The target is a DUF3862 domain-containing protein from Aeromonas, and the binder is an antibody Fv.

Target sequence: MKQIMIGALVALLLTGCSKLNRDNYDKLKMGMTYAQASEILGKAERCDDALGTTSCVWGGEGKNIKIRFIADKATFFSSEGIN

Starting design, heavy chain and light chain: VH: QVQLQESGPGLVKPSETLSLTCTVSGGSISSSLYSWGWIRQPPGKGLEWIGSISSSGTTYYNPSLKSRVTISVDTSKNQFSLKMNSMTAADTAVYYCARTSFTPASSFDDLVTPYSDYWGQGTLVTVSS VL: QSALTQPPSVSGAPGQRVAISCTGSSADSGGLNVVHWYQQLPRTAPKLLIYGNDKRASGVPDRFSGSQSGTSASLVITGLQPEDEADYFCQSVDFNRKNQVFGTGTKVTVL

Co-folded model of the target and the binder:
Amino acid sequence: MKQIMIGALVALLLTGCSKLNRDNYDKLKMGMTYAQASEILGKAERCDDALGTTSCVWGGEGKNIKIRFIADKATFFSSEGIN
Amino acid sequence: QVQLQESGPGLVKPSETLSLTCTVSGGSISSSLYSWGWIRQPPGKGLEWIGSISSSGTTYYNPSLKSRVTISVDTSKNQFSLKMNSMTAADTAVYYCARTSFTPASSFDDLVTPYSDYWGQGTLVTVSS
Amino acid sequence: QSALTQPPSVSGAPGQRVAISCTGSSADSGGLNVVHWYQQLPRTAPKLLIYGNDKRASGVPDRFSGSQSGTSASLVITGLQPEDEADYFCQSVDFNRKNQVFGTGTKVTVL
């Protein structure tokens, strides 16, 4: 039980963190769709949609990449804690 | 300057489908900065948002109208369209097309909300026997 | 769909100040977030007046100003002119219902 929970938590962290690096961040370009960004970063951990805007987060506190999409096109990028 | 012009029938019979087209000139409907919307106003009353569509075809609808509304875009004609099924007398209104813009943001946490920065002149649609 | 609440009418003499409130429903006061304002002159389409709470659209005179605090927003017209006689609508977003919501409208009469 305890080892299974620890292994599952570590796998989630490693999966989320392995694509969050400087090389992948530098591949992101203005005007990308979510699908194009997802080819680089994988599935976002969270996306919030507000009537034509979508704000997505990869990773979590301390290590993340954030992309805002307006009319389905990336317009804002930020990163925290990536190499 | 961007201009929008509605076209379509001014009279629709009850239970039939309204079909309107908005022609955009002075700018490209394919711009990634905008969506394209429909708003209506019953005579002497307030404004009701119907829905919007991005240049890539993603649609957003007023939940109270969603079951009978379809918005589509034709980028080759620089046009977008509204279809509304099952029209009733309560649907009599001036129908506007509009360009949907979004508030600027300086950080990821700023709220970005839509607004209509350019409007067509509107077209009256009457639902009558 | 709940409309945002505005007074039905306000009036003022030329040169005076009028203010128009825009409030969200208390049941839905997860809040009035960002507010936009439109002017509708008689028998014309609405025109963007203020966006992003306080930013004037291109060509809008500086006698028009907007502000937002809590569940309320305000449009203020100073130096009221006869051509300001129109209907004014606020607009915001209901994020829970995923809808754009307009206010009930305010008729400004210039005396």
């Amino acid at each position: 039980m305890k080892q299974i929970m620890i292994g599952a938590l570590v796998a989630l962290l490693l999966t989320g963190c392995s694509k969050l690096n400087r090389d992948n961040y530098d591949k992101l370009k203005m005007g990308m769709t979510y699908a194009q960004a997802s080819e680089i970063l994988g599935k976002a951990e969270r996306c919030d949609d507000a009537l034509g805007t979508t704000s997505c987060v990869w990773g979590g506190e301390g290590k993340n990449i954030k992309i805002r999409f307006i009319a389905d096109k990336a317009t804002f990028f930020s990163s925290e804690g990536i190499n | 300057q961007v201009q929008l012009q509605e076209s379509g029938p001014g009279l629709v019979k009850p239970s039939e489908t309204l079909s309107l087209t908005c022609t955009v000139s002075g700018g490209s409907i394919s711009s990634s900065l905008y969506s394209w919307g429909w708003i209506r106003q019953p005579p002497g009353k307030g404004l009701e948002w119907i829905g919007s569509i991005s240049s890539s075809g993603t649609t957003y609808y007023n939940p109270s109208l969603k079951s009978r509304v379809t918005i589509s875009v034709d980028t080759s004609k620089n046009q977008f369209s509204l279809k509304m099924n099952s029209m009733t007398a309560a649907d009599t209104a001036v129908y506007y097309c509009a360009r949907t813009s979004f508030t600027p943001a300086s950080s990821f946490d700023d709220l970005v909300t839509p607004y209509s920065d350019y409007w067509g002149q509107g077209t009256l649609v009457t639902v009558s026997s | 769909q709940s409309a945002l609440t505005q007074p039905p009418s306000v009036s003022g003499a030329p040169g005076q100040r009028v203010a128009i409130s825009c409030t969200g429903s208390s049941a839905d006061s997860g809040g009035l977030n960002v507010v936009h304002w439109y002017q509708q002159l008689p028998r014309t389409a609405p025109k963007l007046l203020i966006y992003g709470n306080d930013k004037r659209a291109s060509g809008v005179p500086d006698r028009f100003s907007g502000s937002q605090s809590g569940t309320s927003a305000s449009l203020v017209i100073t130096g009221l002119q006869p051509e300001d006689e129109a209907d004014y609508f606020c607009q915001s977003v209901d994020f829970n219902r995923k809808n754009q919501v307009f206010g009930t409208g305010t008729k400004v009469t210039v005396l």

Every structure and every outcome described here is computed; none has been measured in a laboratory. Residues are numbered sequentially along each chain as shown.

## Round 1: heavy-chain S56

Would S56→R in the heavy chain strengthen how the binder grips the target?

No, predicted binding stays roughly where it was. S56 sits in CDR-H2, where its side chain hydrogen-bonds to the target's D72, an acidic loop residue. Arginine's positive charge could in principle suit D72, but the model settles on no reliable placement for it, so the contacts can't say why the result is level. S56 stays.

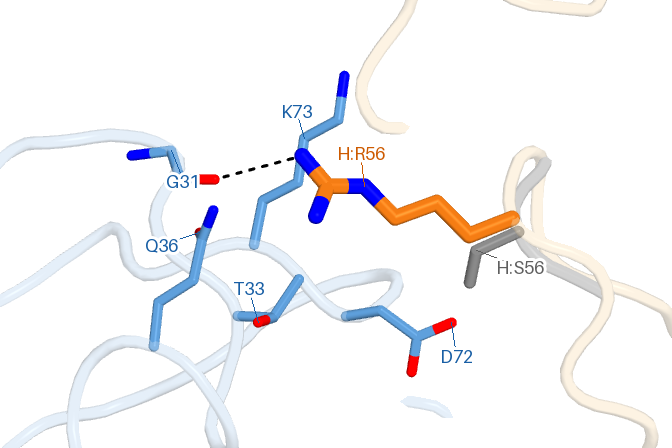
Close-up of heavy-chain S56→R, with the old side chain in gray, the new one in orange and target residues, including D72 and K73, in blue. Throughout, dashed lines are the polar contacts of just the one model drawn; the text counts only contacts that most of the models share.

## Round 2: heavy-chain F108

True or false: F108→W in the heavy chain makes the binder a weaker binder of the target.

False; it is predicted to become a stronger binder. F108, in CDR-H3, lies against the target's S55, K66, I67 and F76, and its backbone hydrogen-bonds to R68. W108 keeps all of that and also rests against R68, while the backbone hydrogen bond from heavy-chain D110 to R68 disappears. A likely reason for the gain is tryptophan's larger aromatic surface. W108 is carried forward.

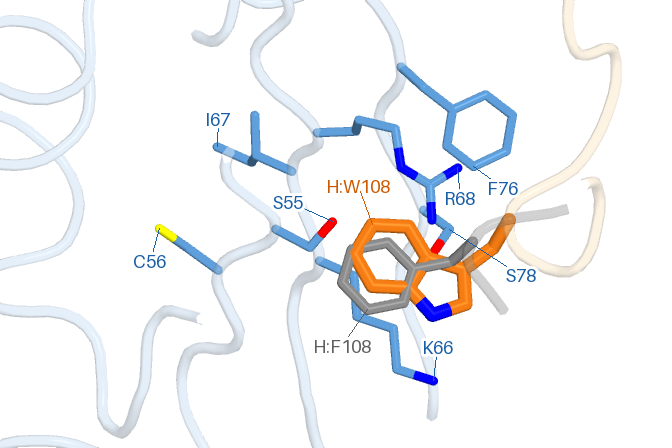
Close-up of heavy-chain F108→W, with target residues including S55, K66, I67, R68 and F76.

## Round 3: heavy-chain W108

Assuming the W108→P heavy-chain variant were built, would it beat the best design so far at binding the target?

Probably not; it is predicted to fall far short. W108 covers the target's S55, K66, I67, R68 and F76, and its backbone bonds to R68. With proline, the model finds no pose it can trust. Proline is much smaller and not aromatic, so it probably can't replace that broad contact. W108 stays.

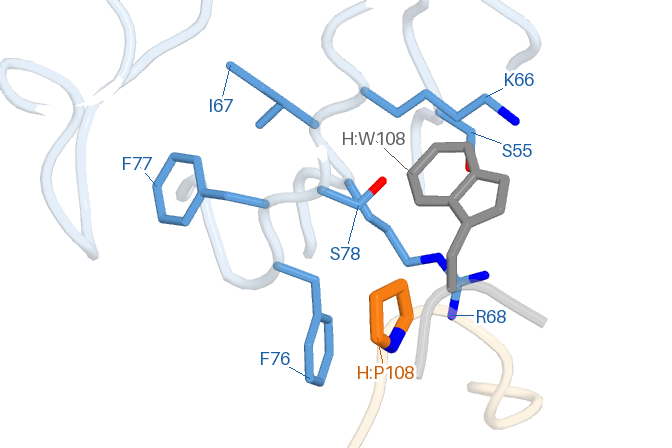
Close-up of heavy-chain W108→P, with target residues including S55, K66, I67, R68 and F76.

## Round 4: heavy-chain F102

Would F102→W in the heavy chain strengthen how the binder grips the target?

No, the predicted grip is about the same. F102, also in CDR-H3, packs against the target's G52, T53 and I70. W102 keeps those three and adds A71, yet the extra contact brings no predicted benefit. Both side chains are large and aromatic, which may be why either serves. F102 stays.

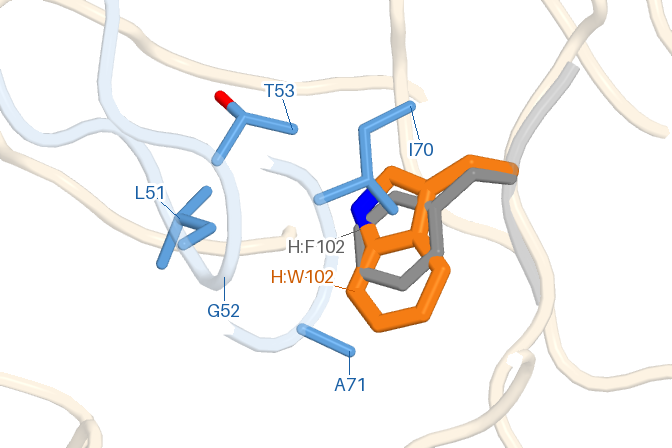
Close-up of heavy-chain F102→W, with target residues including G52, T53, I70 and A71.

## Round 5: heavy-chain D110

True or false: D110→Q in the heavy chain makes the binder a weaker binder of the target.

False; its predicted binding hardly shifts. In the best design so far, D110 of CDR-H3 only grazes the target's R68, and Q110 does the same. The swap removes a negative charge near a positive one, but with so little contact that charge probably counts for little. D110 stays.

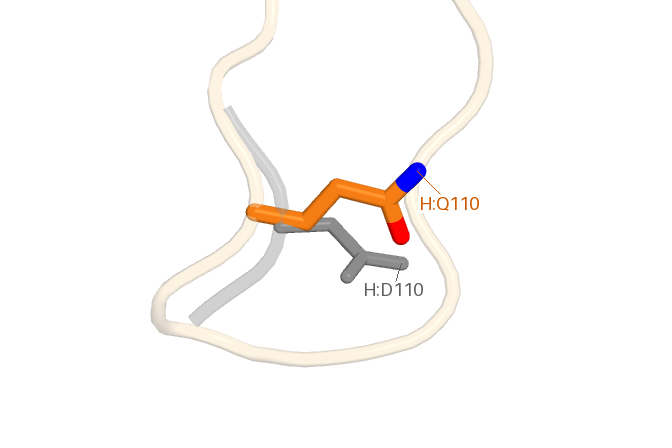
Close-up of heavy-chain D110→Q, with no target residue close enough to be drawn.

## Round 6: heavy-chain L33 and W108

Assuming a variant with both L33→I and W108→F in the heavy chain were built, would it beat the best design so far at binding the target?

Probably not; the two are predicted to be about even. In CDR-H1, I33 packs on the target's K73 just as L33 does, and both are greasy side chains of similar size. F108 touches the same residues as W108 and keeps the backbone bond to R68, while S107 and D110 gain backbone bonds to R68. Since the swaps come together, one may be offsetting the other. Neither is kept.

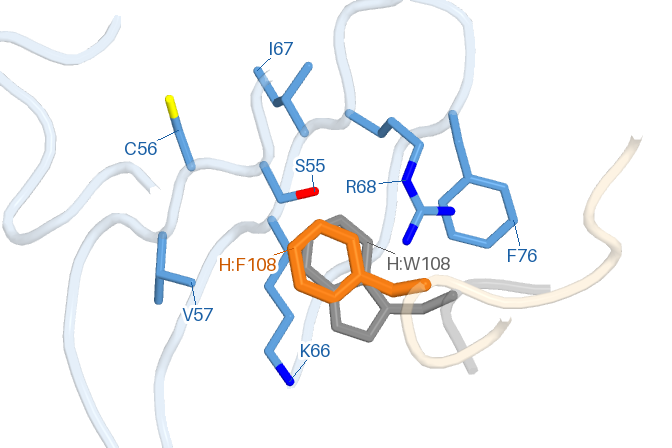
Close-up of heavy-chain W108→F, with target residues including S55, K66, I67, R68 and F76.

## Round 7: heavy-chain S32

Would S32→G in the heavy chain strengthen how the binder grips the target?

Yes, it is predicted to strengthen binding by a large margin. S32, in CDR-H1, makes only slight contact with the target's K73. G32 forms a backbone hydrogen bond to K73, although heavy-chain S56 loses its packing on D72. Having no side chain, glycine may let the backbone come closer, but one new bond hardly accounts for so large a change. G32 is carried forward.

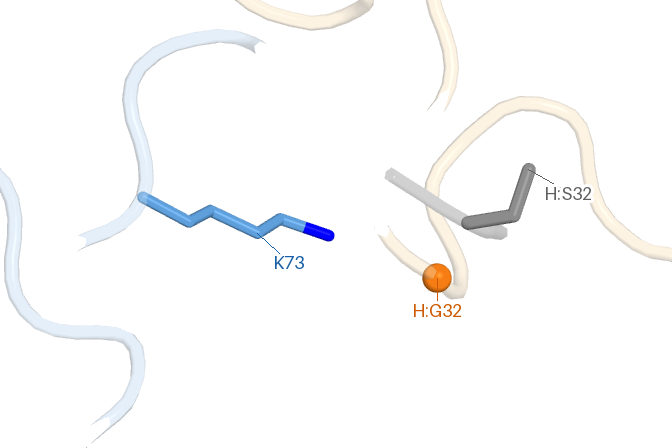
Close-up of heavy-chain S32→G, with the target's K73.

## Round 8: light-chain K98

True or false: K98→R in the light chain makes the binder a weaker binder of the target.

False; predicted binding barely moves. K98, in CDR-L3, brushes the target's D49 and L51. R98 instead makes a side-chain hydrogen bond to the backbone of D49. Both residues are positively charged, so the character of the spot is unchanged, and the added bond earns no predicted gain. K98 stays.

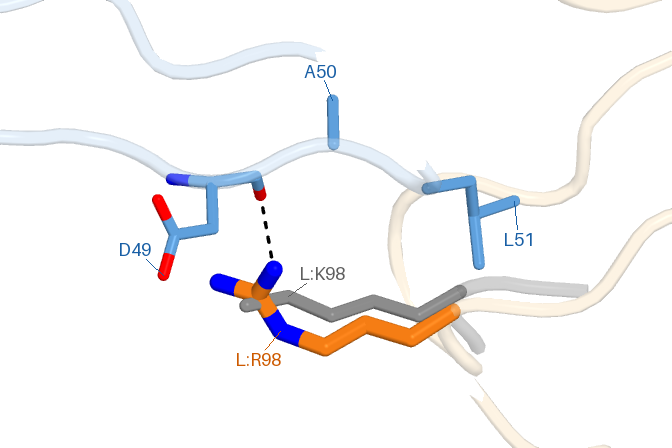
Close-up of light-chain K98→R, with the target's D49, A50 and L51.

## Round 9: light-chain N99

Assuming the N99→D light-chain variant were built, would it beat the best design so far at binding the target?

Probably not; the prediction has them level. N99 is the next residue along CDR-L3, and it has only a faint contact with the target's L51. D99 has the same. The new negative charge faces a greasy neighbor at the margin of the interface, where it seems to matter little. N99 stays.

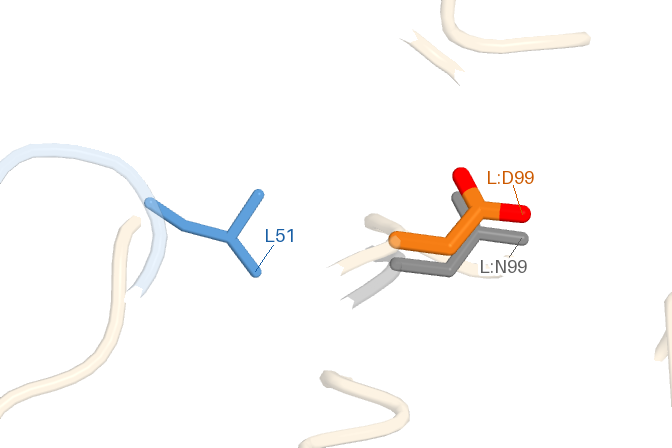
Close-up of light-chain N99→D, with the target's L51.

## Round 10: heavy-chain Y60 and S107

Would Y60→T together with S107→E in the heavy chain strengthen how the binder grips the target?

Yes, the pair is predicted to bind more strongly. The contacts don't explain it. In CDR-H2, Y60 packs on the target's L51 and G52, while T60 keeps only L51. In CDR-H3, S107 gives up its backbone hydrogen bond to R68, and E107 just skims R68 and F76. Nor does this round show which swap matters. Both T60 and E107 are carried forward.

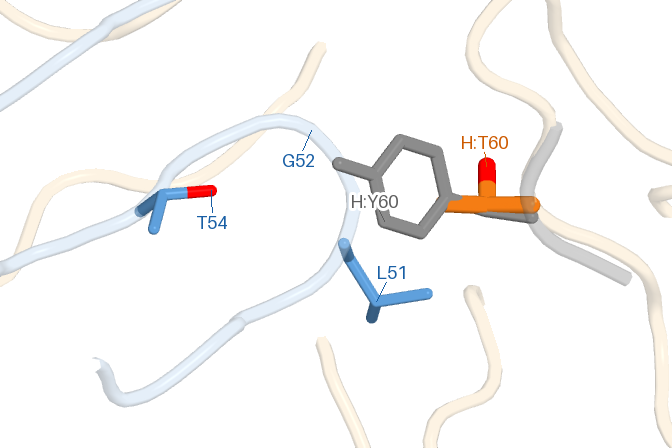
Close-up of heavy-chain Y60→T, with the target's L51, G52 and T54.

## Round 11: heavy-chain F102

True or false: F102→N in the heavy chain makes the binder a weaker binder of the target.

True; it is predicted to become much weaker. F102 packs on the target's G52, T53 and I70, and with N102 no dependable pose emerges. Asparagine is small and polar, so it is probably a poor substitute for an aromatic ring beside I70. Tryptophan, which held its own here in round 4, fits that reading. F102 stays.

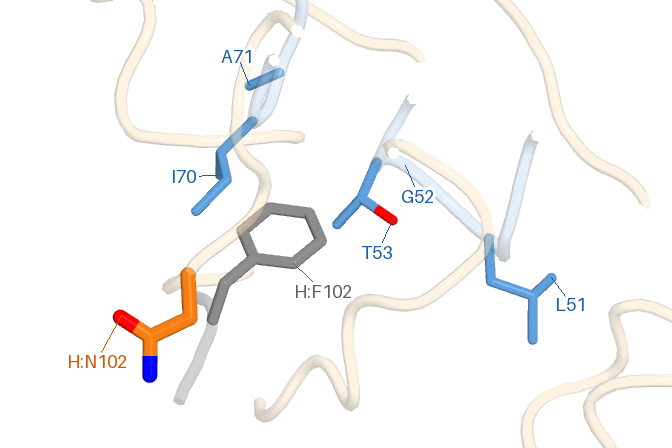
Close-up of heavy-chain F102→N, laid onto the earlier design's pose, with target residues including G52, T53 and I70.

## Round 12: heavy-chain T60 and A105

Assuming a variant with both T60→Y and A105→I in the heavy chain were built, would it beat the best design so far at binding the target?

Probably not; it is predicted to fall short. On contacts alone it looks richer: Y60 regains the target's G52 alongside L51, I105 in CDR-H3 packs on R68 and F76 where A105 hardly met R68, and D110 gains a backbone bond to R68. So the contacts don't explain the loss, and the blame can't be divided between the swaps. T60 and A105 stay.

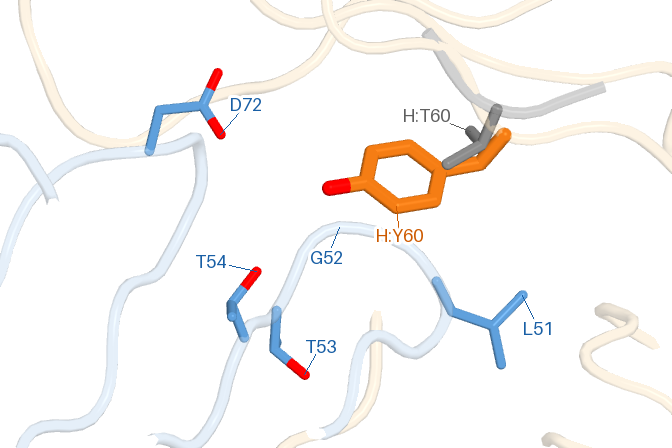
Close-up of heavy-chain T60→Y, with target residues including L51, G52 and D72.

## Round 13: heavy-chain L33 and light-chain N99

Would heavy-chain L33→Q together with light-chain N99→L strengthen how the binder grips the target?

No, predicted binding stays about where it was. L33 packs on the target's K73 and T75; Q33 holds both and adds I70, while heavy-chain V112 loses its own contact with I70. L99 touches L51 as lightly as N99 did. One contact gained and one lost may roughly cancel. Neither swap is kept.

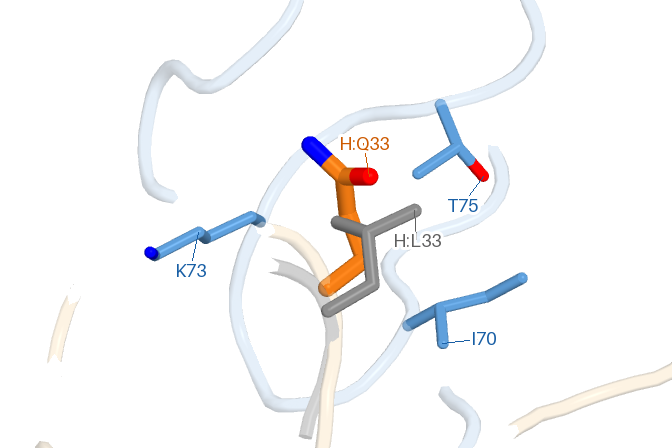
Close-up of heavy-chain L33→Q, with the target's I70, K73 and T75.

## Round 14: heavy-chain E107

True or false: E107→S in the heavy chain makes the binder a weaker binder of the target.

False; its predicted binding is much the same. S107 skims the target's R68 and F76 just as E107 does, so the glutamate's charge appears to add little. This also sheds light on round 10: with serine back at 107 and T60 still in place, the predicted gain holds, which points to Y60→T as its main source. E107 stays.

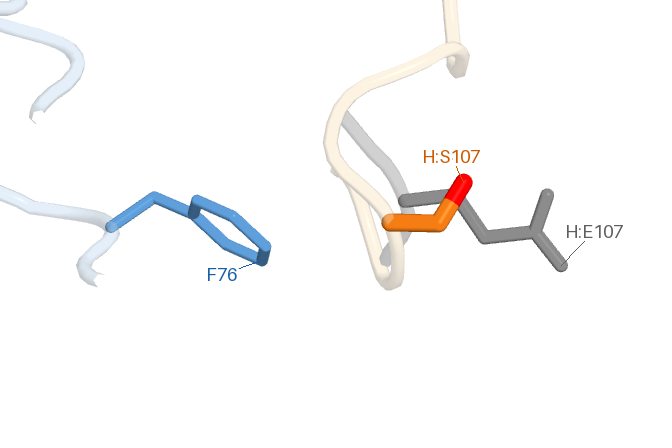
Close-up of heavy-chain E107→S, with the target's F76.

## Round 15: light-chain K98

Assuming the K98→S light-chain variant were built, would it beat the best design so far at binding the target?

Probably not; they are predicted to be about even. S98 loses the slight contact with the target's D49 and keeps only a faint one with L51. Taking away a positive charge near an acidic residue might be expected to cost something, but the contact was probably too weak for that. K98 stays.

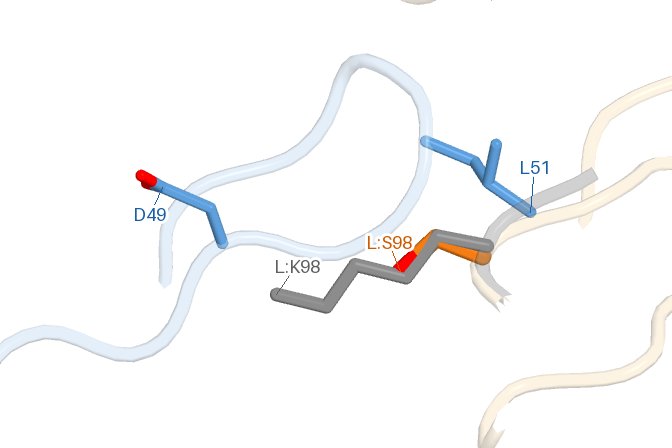
Close-up of light-chain K98→S, with the target's D49 and L51.

## Round 16: heavy-chain W108

Would W108→S in the heavy chain strengthen how the binder grips the target?

No, it is predicted to weaken the grip severely. S108 keeps the backbone hydrogen bond to the target's R68 and some packing on F76, but loses S55, K66 and I67. The whole pose shifts, and in CDR-H2 S54 comes away from A71 and S56 loses its bond to D72. The backbone bond evidently isn't enough without a large side chain. W108 stays.

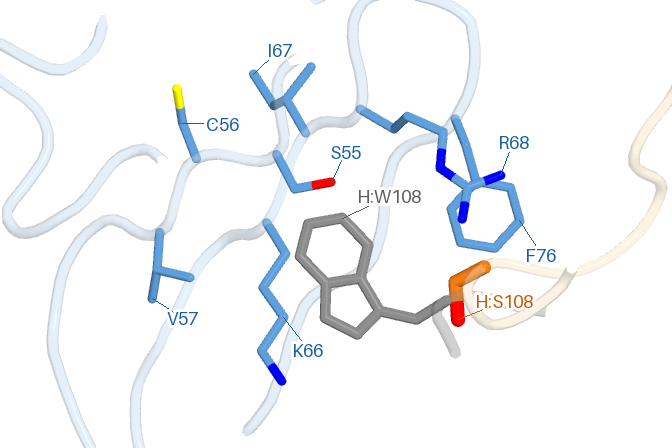
Close-up of heavy-chain W108→S, with target residues including S55, K66, I67, R68 and F76.

## Round 17: heavy-chain W108 and V112

True or false: W108→G together with V112→I in the heavy chain makes the binder a weaker binder of the target.

True; it is predicted to become far weaker. V112, in CDR-H3, packs on the target's T53, R68 and I70, but neither new residue gets a placement worth trusting. Glycine has no side chain to cover what W108 covers, and that is probably much of the problem, though this pair alone can't prove it. W108 and V112 stay.

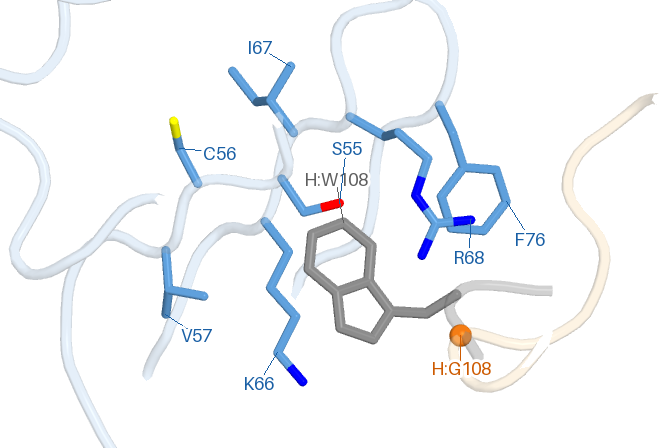
Close-up of heavy-chain W108→G, with target residues including S55, K66, I67, R68 and F76.

## Round 18: heavy-chain S106

Assuming the S106→Y heavy-chain variant were built, would it beat the best design so far at binding the target?

Probably not; the prediction puts them level. S106, in CDR-H3, comes only marginally near the target's F76, and Y106 gets no closer. A big aromatic ring can't be expected to help where it finds no surface to cover. S106 stays.

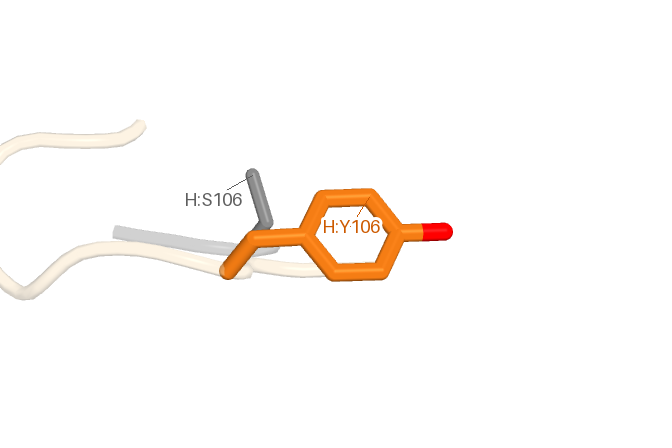
Close-up of heavy-chain S106→Y, with no target residue close enough to be drawn.

## Where the design ends up

The overall best is the design from round 10: the start plus heavy-chain F108→W, S32→G, Y60→T and S107→E. It is predicted to bind far better than the start.

Final design, heavy chain and light chain: VH: QVQLQESGPGLVKPSETLSLTCTVSGGSISSGLYSWGWIRQPPGKGLEWIGSISSSGTTTYNPSLKSRVTISVDTSKNQFSLKMNSMTAADTAVYYCARTSFTPASEWDDLVTPYSDYWGQGTLVTVSS VL: QSALTQPPSVSGAPGQRVAISCTGSSADSGGLNVVHWYQQLPRTAPKLLIYGNDKRASGVPDRFSGSQSGTSASLVITGLQPEDEADYFCQSVDFNRKNQVFGTGTKVTVL

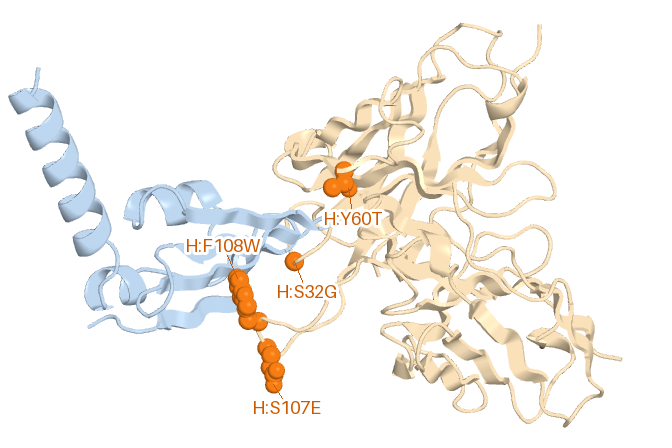
The whole final complex, with the target in pale blue, the binder in pale orange and the side chains that differ from the start as orange spheres.

## What this target wants from a binder

The predictions favor two aromatic anchors in CDR-H3. Heavy-chain 108 needs a large aromatic side chain over the target's S55, K66, I67, R68 and F76. Tryptophan beats phenylalanine in the direct comparison, though phenylalanine paired with L33→I comes out level. Proline and serine are predicted to fail badly there, as does glycine in its pairing with V112→I. Heavy-chain 102 wants phenylalanine or tryptophan against G52, T53 and I70, and small, polar asparagine is one to avoid.

In CDR-H1, glycine at heavy-chain 32 is strongly favored over serine, alongside a backbone bond to K73. In CDR-H2, threonine at 60 looks better than tyrosine, for reasons the contacts don't reveal.

Other positions are forgiving. Heavy-chain 106, 107 and 110 and light-chain 98 accept the changes tried with little predicted effect. Heavy-chain 33 and light-chain 99 seem similar, though some of their swaps were tested only in pairs. The CDR-H2 hydrogen bonds to D72 from S54, S56 and T58 are part of the final interface, but their worth remains unsettled, as does that of light-chain V93 and F95, which pack on L51 and A50 and were never varied.

The broader lesson is that counting contacts can mislead: several swaps here gain one without any predicted benefit. The predictions favor protecting the aromatic anchors first and expecting little from residues that only graze the target.